Q: The target is an HPt domain-containing protein from the Terrabacteria group.

Target sequence: MTATLADKLAPYGIDYVDAMDRFGDNAELYERLALKYLDDAHLVALQAAMEAKDYSEGYSQAHALKGVAGNLSFKDLFQCAALVSDALYAGEYEAAAEHMPEVERTHNLVIQGLEAWKDGRL

Starting minibinder: SLRERLRRRLEEFRNADDDEDLFFVVADYKGEIDEEELAEVVEEYIEDVPDEDLREAIRRIIRR

All structures and effects on binding here are a prediction model's plausible guesses, not measurements.

The binder's F24 rests against target L33, K36, V68 and L72. What does F to H at position 24 do?

A: It underperforms in silico, so the starting design remains the parent sequence. The mutant has no reliable placement on the target. Histidine is probably too polar for this largely hydrophobic patch.

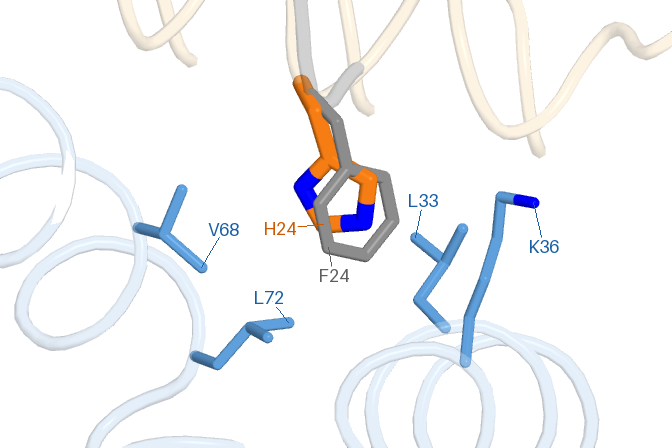
F to H at position 24 near target L33, K36, V68 and L72, with the old side chain gray, the new one orange and target residues blue. The close-ups each come from a single predicted structure, whose polar contacts are dashed; the description keeps to bonds found in a majority of the models.

Q: Binder L54 touches target L29 and L33. What about L to A at position 54?

A: That ranks lower. Alanine still reaches target L29 but loses L33, and although contacts form elsewhere, a salt bridge to target K36 disappears. The shorter side chain likely covers less hydrophobic surface.

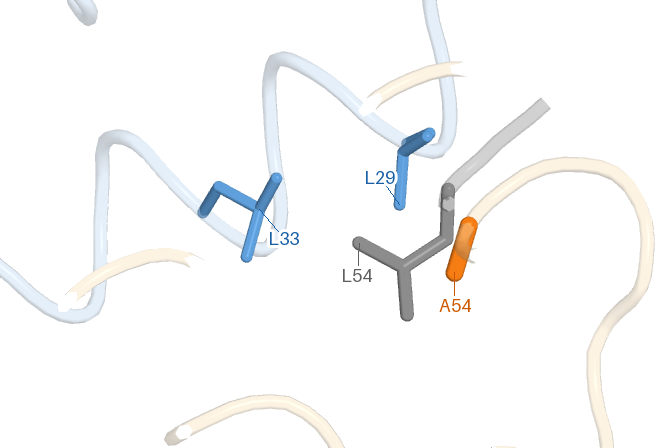
L to A at position 54, with target L29 and L33.

Q: The binder's F23 sits among target F23, L33, N71 and L72. How does F to D at position 23 fare?

A: Predicted affinity falls sharply, and no dependable complex emerges. Aspartate removes the ring and would put a charge in a mostly nonpolar pocket, both plausibly costly.

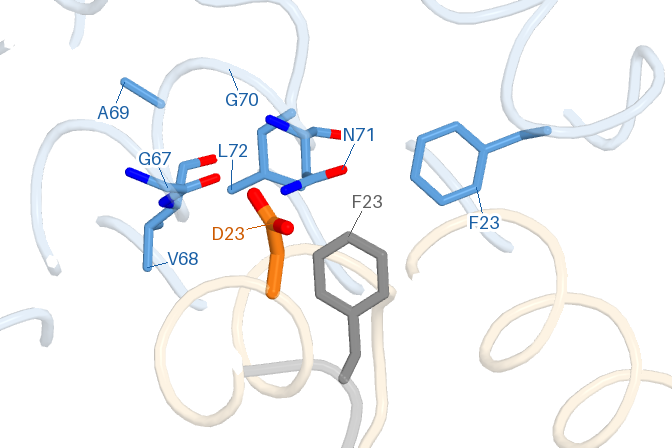
F to D at position 23, overlaid on the parent pose near target F23, V68, N71 and L72.

Q: Binder E20 lies along target R32, L33 and K36, forming a salt bridge with R32. And E to D at position 20?

A: This outperforms the parent sequence in silico and replaces it. Aspartate keeps the salt bridge and the L33 and K36 contacts, while binder A27 gains target N71 and binder R64 pairs with target D21. The shorter acid may let the helix settle more favorably.

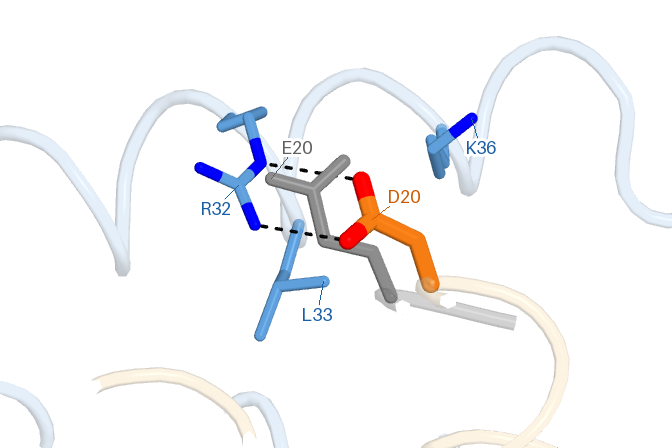
E to D at position 20, with target R32, L33 and K36.

Q: Take D to G at position 18, F to N at position 23 and D to L at position 53. In the binder, D18 pairs with target K36, F23 fills its pocket, and D53 hydrogen-bonds to target N26. What happens?

A: The combination is predicted to be severely damaging, and the binding mode becomes uncertain. Losing the ring is a likely contributor, given the aspartate result at 23, but the three effects cannot be separated.

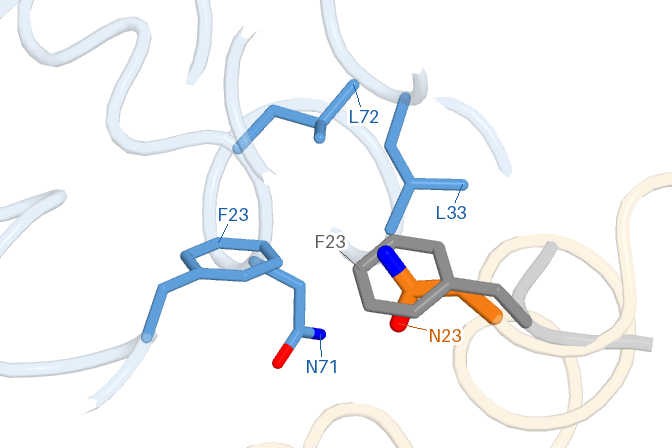
F to N at position 23, overlaid on the parent pose with target F23, L33, N71 and L72.

Q: Binder K30, in a loop, only grazes target H63. What follows from K to Q at position 30?

A: Predicted affinity rises, and the mutation is kept. Q30 makes a backbone hydrogen bond with target H63 and a hydrogen bond to target N71, though binder R64 loses its salt bridge. A neutral amide seems to suit this polar edge better than lysine.

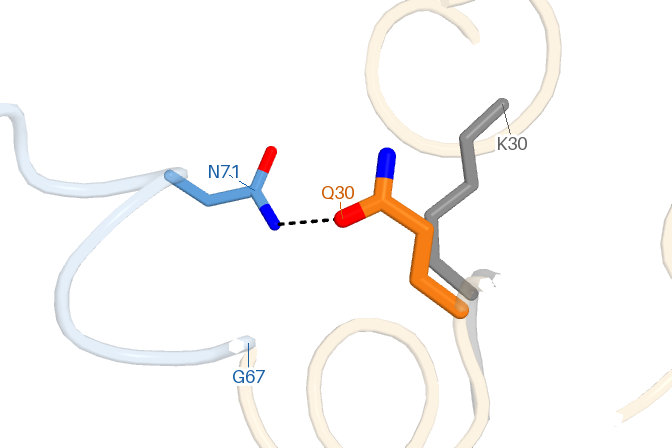
K to Q at position 30, with target G67 and N71.

Q: Binder A27 touches target V68, binder D28 contacts target H42, H63 and A64, and binder D51 pairs with target R32. What about A to G at position 27, D to N at position 28 and D to P at position 51?

A: The mutant ranks far lower and cannot be placed with confidence. Glycine may loosen the helix, asparagine removes a charge, and proline cannot form the salt bridge. Any of these could contribute.

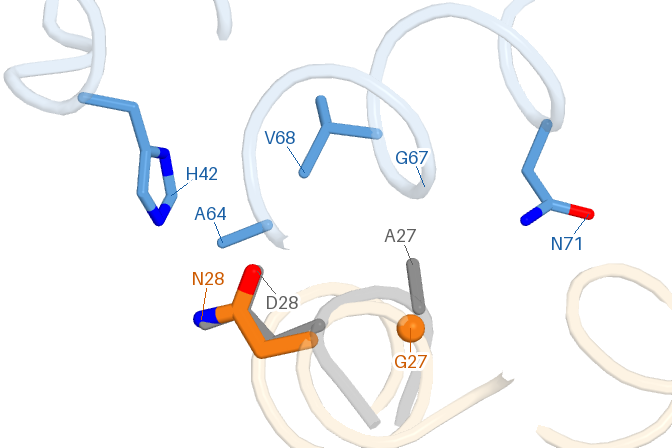
D to N at position 28 and A to G at position 27, overlaid on the parent pose near target H42, A64 and V68.

Q: Binder I61 leans on target N71. Does I to N at position 61 matter?

A: It is predicted to be tolerated, but is not adopted. Asparagine keeps that contact and hydrogen-bonds to target R22. Polar contacts elsewhere come and go, perhaps canceling out.

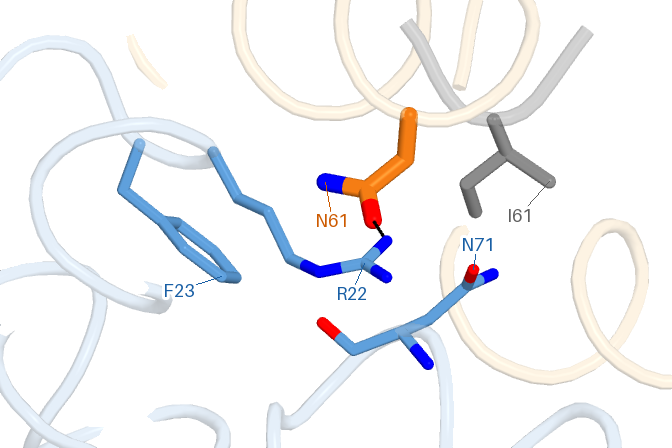
I to N at position 61, with target R22, F23 and N71.

Q: Consider D to E at position 20, A to L at position 27 and E to D at position 32. The first old residue contacts target R32, L33 and K36, the second V68, and the third Y59 and H63. How does this compare?

A: It underperforms in silico. Binder E20 keeps the salt bridge, L27 touches target G67 and V68, and D32 trades its partners for target S60. Binder Q30 also loses its hydrogen bonds. Those losses may matter, as may undoing the earlier gain at 20.

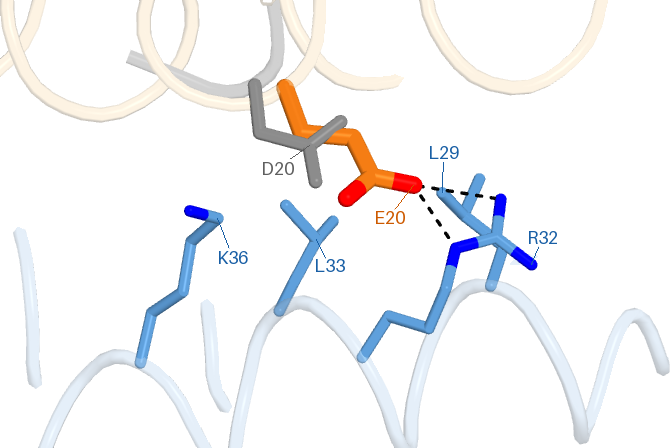
D to E at position 20, with target L29, R32, L33 and K36.

Q: The binder's terminal R64 lies near target R22, another positive charge. What about R to K at position 64?

A: The ranking is essentially unchanged, and arginine stays. Lysine only brushes target R22 and carries the same charge, so it probably changes little.

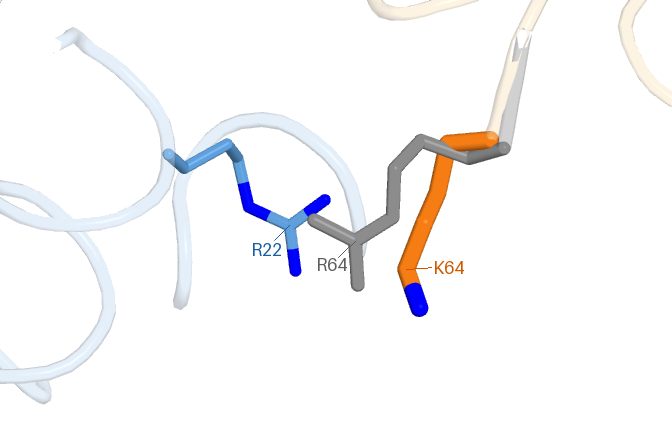
R to K at position 64, with target R22.

Q: What of L to V at position 22, D to E at position 28 and Y to F at position 29? Binder D28 hydrogen-bonds with target H42 and H63 and touches A64, while the other two have no consistent target contact.

A: The set is predicted to be advantageous, and all three enter the parent sequence. Of its old partners, position 28 retains only A64, while V22 and F29 stay off the interface. Binder A27 gains target G67, and binder R60 bonds to the backbone of target D21. These contacts don't clearly explain the gain or single out a mutation.

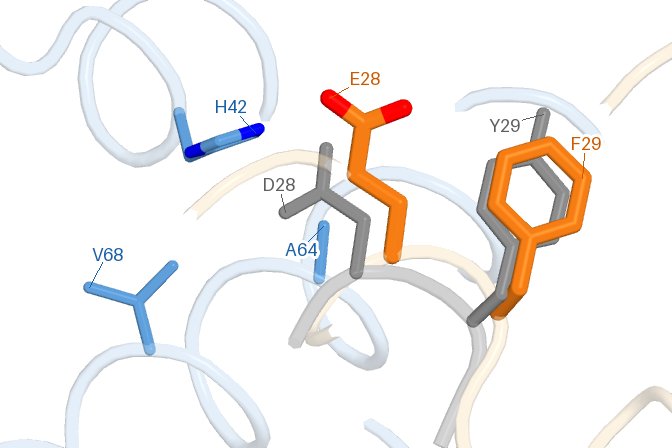
D to E at position 28 and Y to F at position 29, with target H42, A64 and V68.

Q: Binder F23 still occupies its pocket, and Q30 bonds with target H63 and N71. How about F to W at position 23 with Q to Y at position 30?

A: The pair ranks about level, so the parent sequence stands. Tryptophan meets the same pocket residues, while tyrosine loses the hydrogen bonds and just skims target H63. A gain from the larger ring could be offsetting a loss at 30.

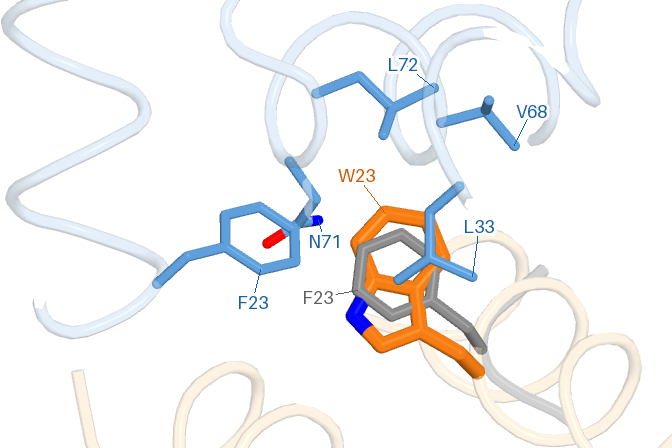
F to W at position 23, with target F23, L33, V68, N71 and L72.

Q: Suppose F to W at position 23 and Q to Y at position 30 come with E to L at position 32. Binder E32 lies against target Y59 and H63, hydrogen-bonding to Y59. What then?

A: Predicted affinity holds steady, and nothing is carried forward. W23 fills the pocket and Y30 makes only glancing contact. Leucine still covers target Y59 and H63, suggesting that the hydrogen bond is dispensable here.

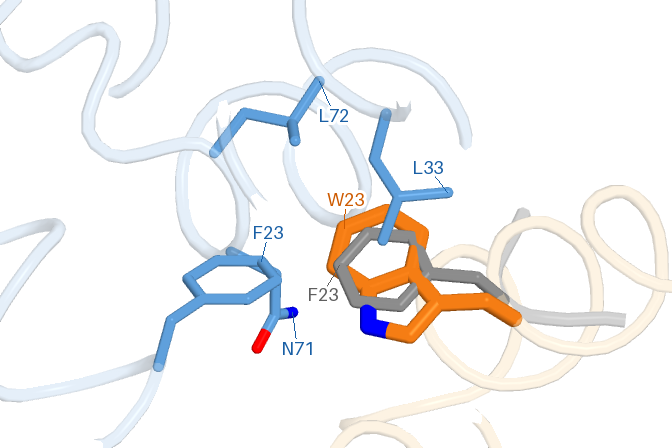
F to W at position 23, with target F23, L33, N71 and L72.

Q: And D to Q at position 19 with F to W at position 23? Binder D19 has no regular target partner, and F23 has its usual pocket contacts.

A: This mutant ranks higher and becomes the parent sequence. W23 meets target F23, L33, N71 and L72, binder E28 gains a hydrogen bond to target H42, and binder R60 settles against target F23. Tryptophan plausibly fills the pocket better, this time with Q30 intact, but the mutation at 19 may also contribute.

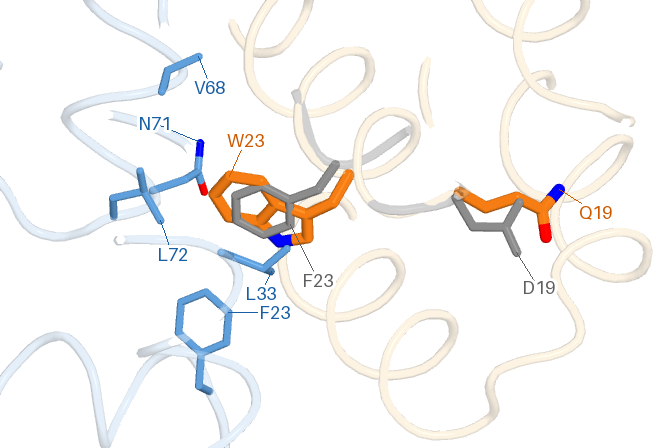
F to W at position 23 and D to Q at position 19, with target F23, L33, V68, N71 and L72.

Q: Binder D34 is a loop residue with no lasting target contact. What does D to P at position 34 do?

A: It is neutral in silico and is not kept. Proline also stays clear of the target, and the loop presumably accommodates its rigidity.

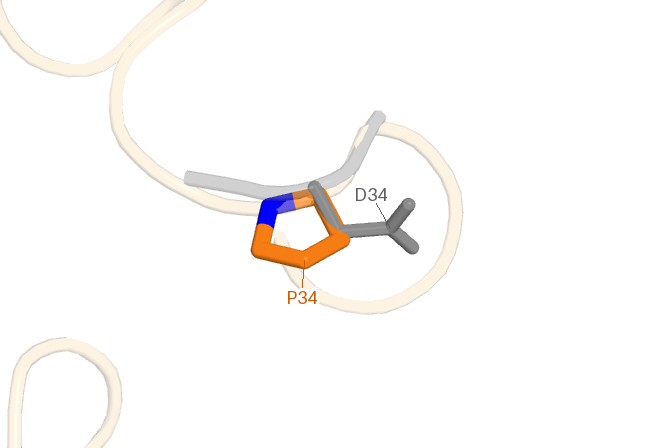
D to P at position 34, with no target residue close enough to draw.

Q: Binder E28 contacts target H42, H63 and A64, while binder R60 touches target F23 and bonds to the backbone of target D21. What about E to K at position 28 with R to H at position 60?

A: Predicted affinity falls. Lysine keeps target H42 and A64 and adds V68, but loses H63. Histidine gives up both arginine contacts and scarcely reaches target R22. The charge reversal, the shorter reach or both may be responsible.

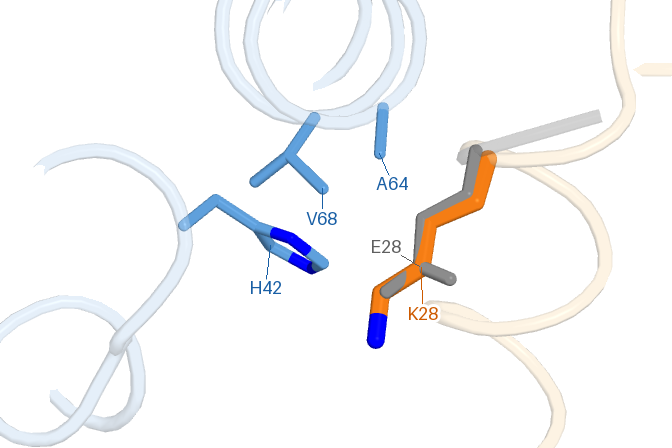
E to K at position 28, with target H42, A64 and V68.

Q: Now D to E at position 18, A to Y at position 27 and G to N at position 31. The old residues respectively pair with target K36, touch N71 and graze H63. How does the mutant rank?

A: Far lower. Tyrosine contacts target G67 and N71 and bonds to the G67 backbone, but E18 and N31 hold no stable contact. Binder E28, R60 and I61 each lose an interaction too. The bulky ring may wedge the surfaces apart, though its effect is not isolated.

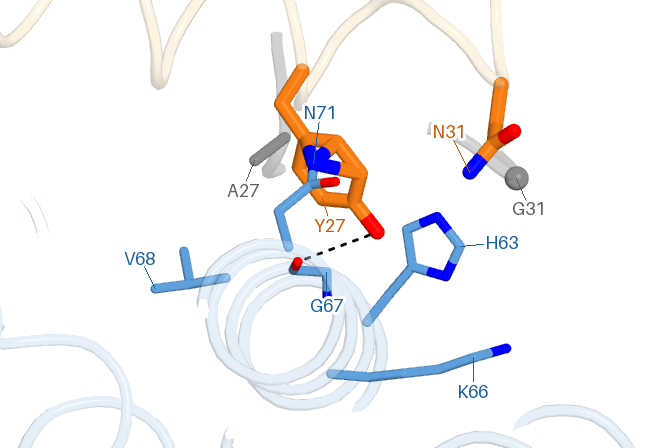
A to Y at position 27 and G to N at position 31, with target H63, G67, V68 and N71.

Q: Binder D18 and D51 form salt bridges with target K36 and R32, and W23 sits in the pocket. What about D to W at position 18, W to H at position 23 and D to Q at position 51?

A: It underperforms heavily in silico, with no trustworthy bound arrangement. Removing both acids while putting a smaller, more polar ring in the pocket probably weakens several anchors at once.

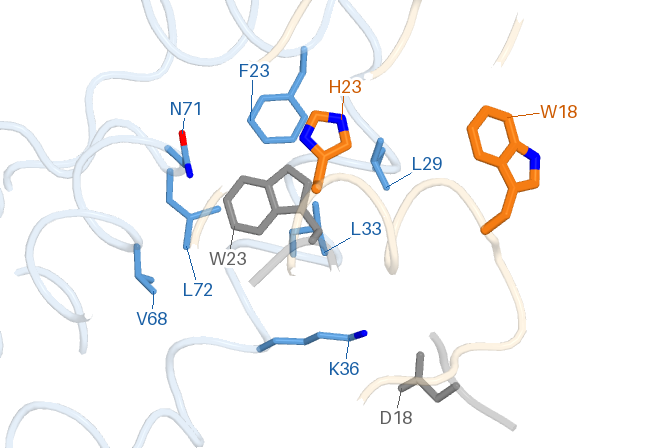
W to H at position 23 and D to W at position 18, with target F23, L33, K36, N71 and L72.

Q: Which design comes out best overall?

A: The current parent sequence, which ranks far above the start and has a confidently predicted interface. Its new residues are Q19, D20, V22, W23, E28, F29 and Q30.

Final sequence: SLRERLRRRLEEFRNADDQDDVWFVVAEFQGEIDEEELAEVVEEYIEDVPDEDLREAIRRIIRR

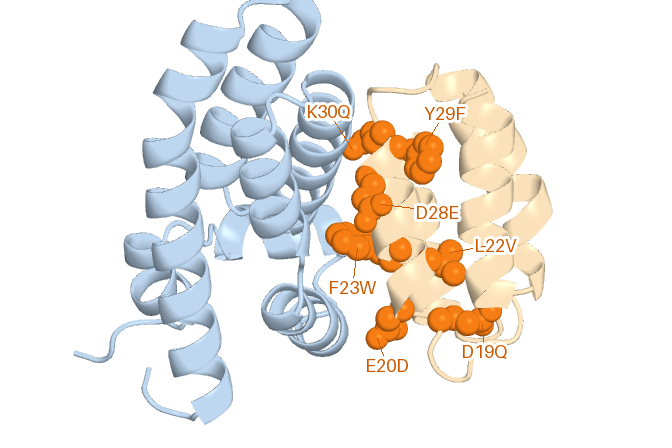
The whole final complex, with the target pale blue, the binder pale orange and side chains that differ from the start as orange spheres.

Q: What does this target want from a binder?

A: The predictions favor a helix with large aromatic residues at its center: tryptophan or phenylalanine at 23, against target F23, L33, N71 and L72, and phenylalanine at 24, against target L33, K36 and V68. Nearby, leucine is preferred to alanine at 54.

On one side, the favored designs present acids at binder positions 18, 20, 21 and 51 to target R32 and K36, with aspartate preferred at 20. Elsewhere on the rim they have a small alanine at 27, an acid at 28 beside target H42, glutamine at 30 bonding to target N71, and arginine at 60 reaching target D21 and F23. Binder positions 32, 34, 61 and 64 appear to allow some variation.

Above all, the predictions argue against smaller polar residues at 23 or 24. Bulky residues or glycine at 27, lysine at 28 and removal of the flanking acids also look risky, though that evidence comes only from combined mutations.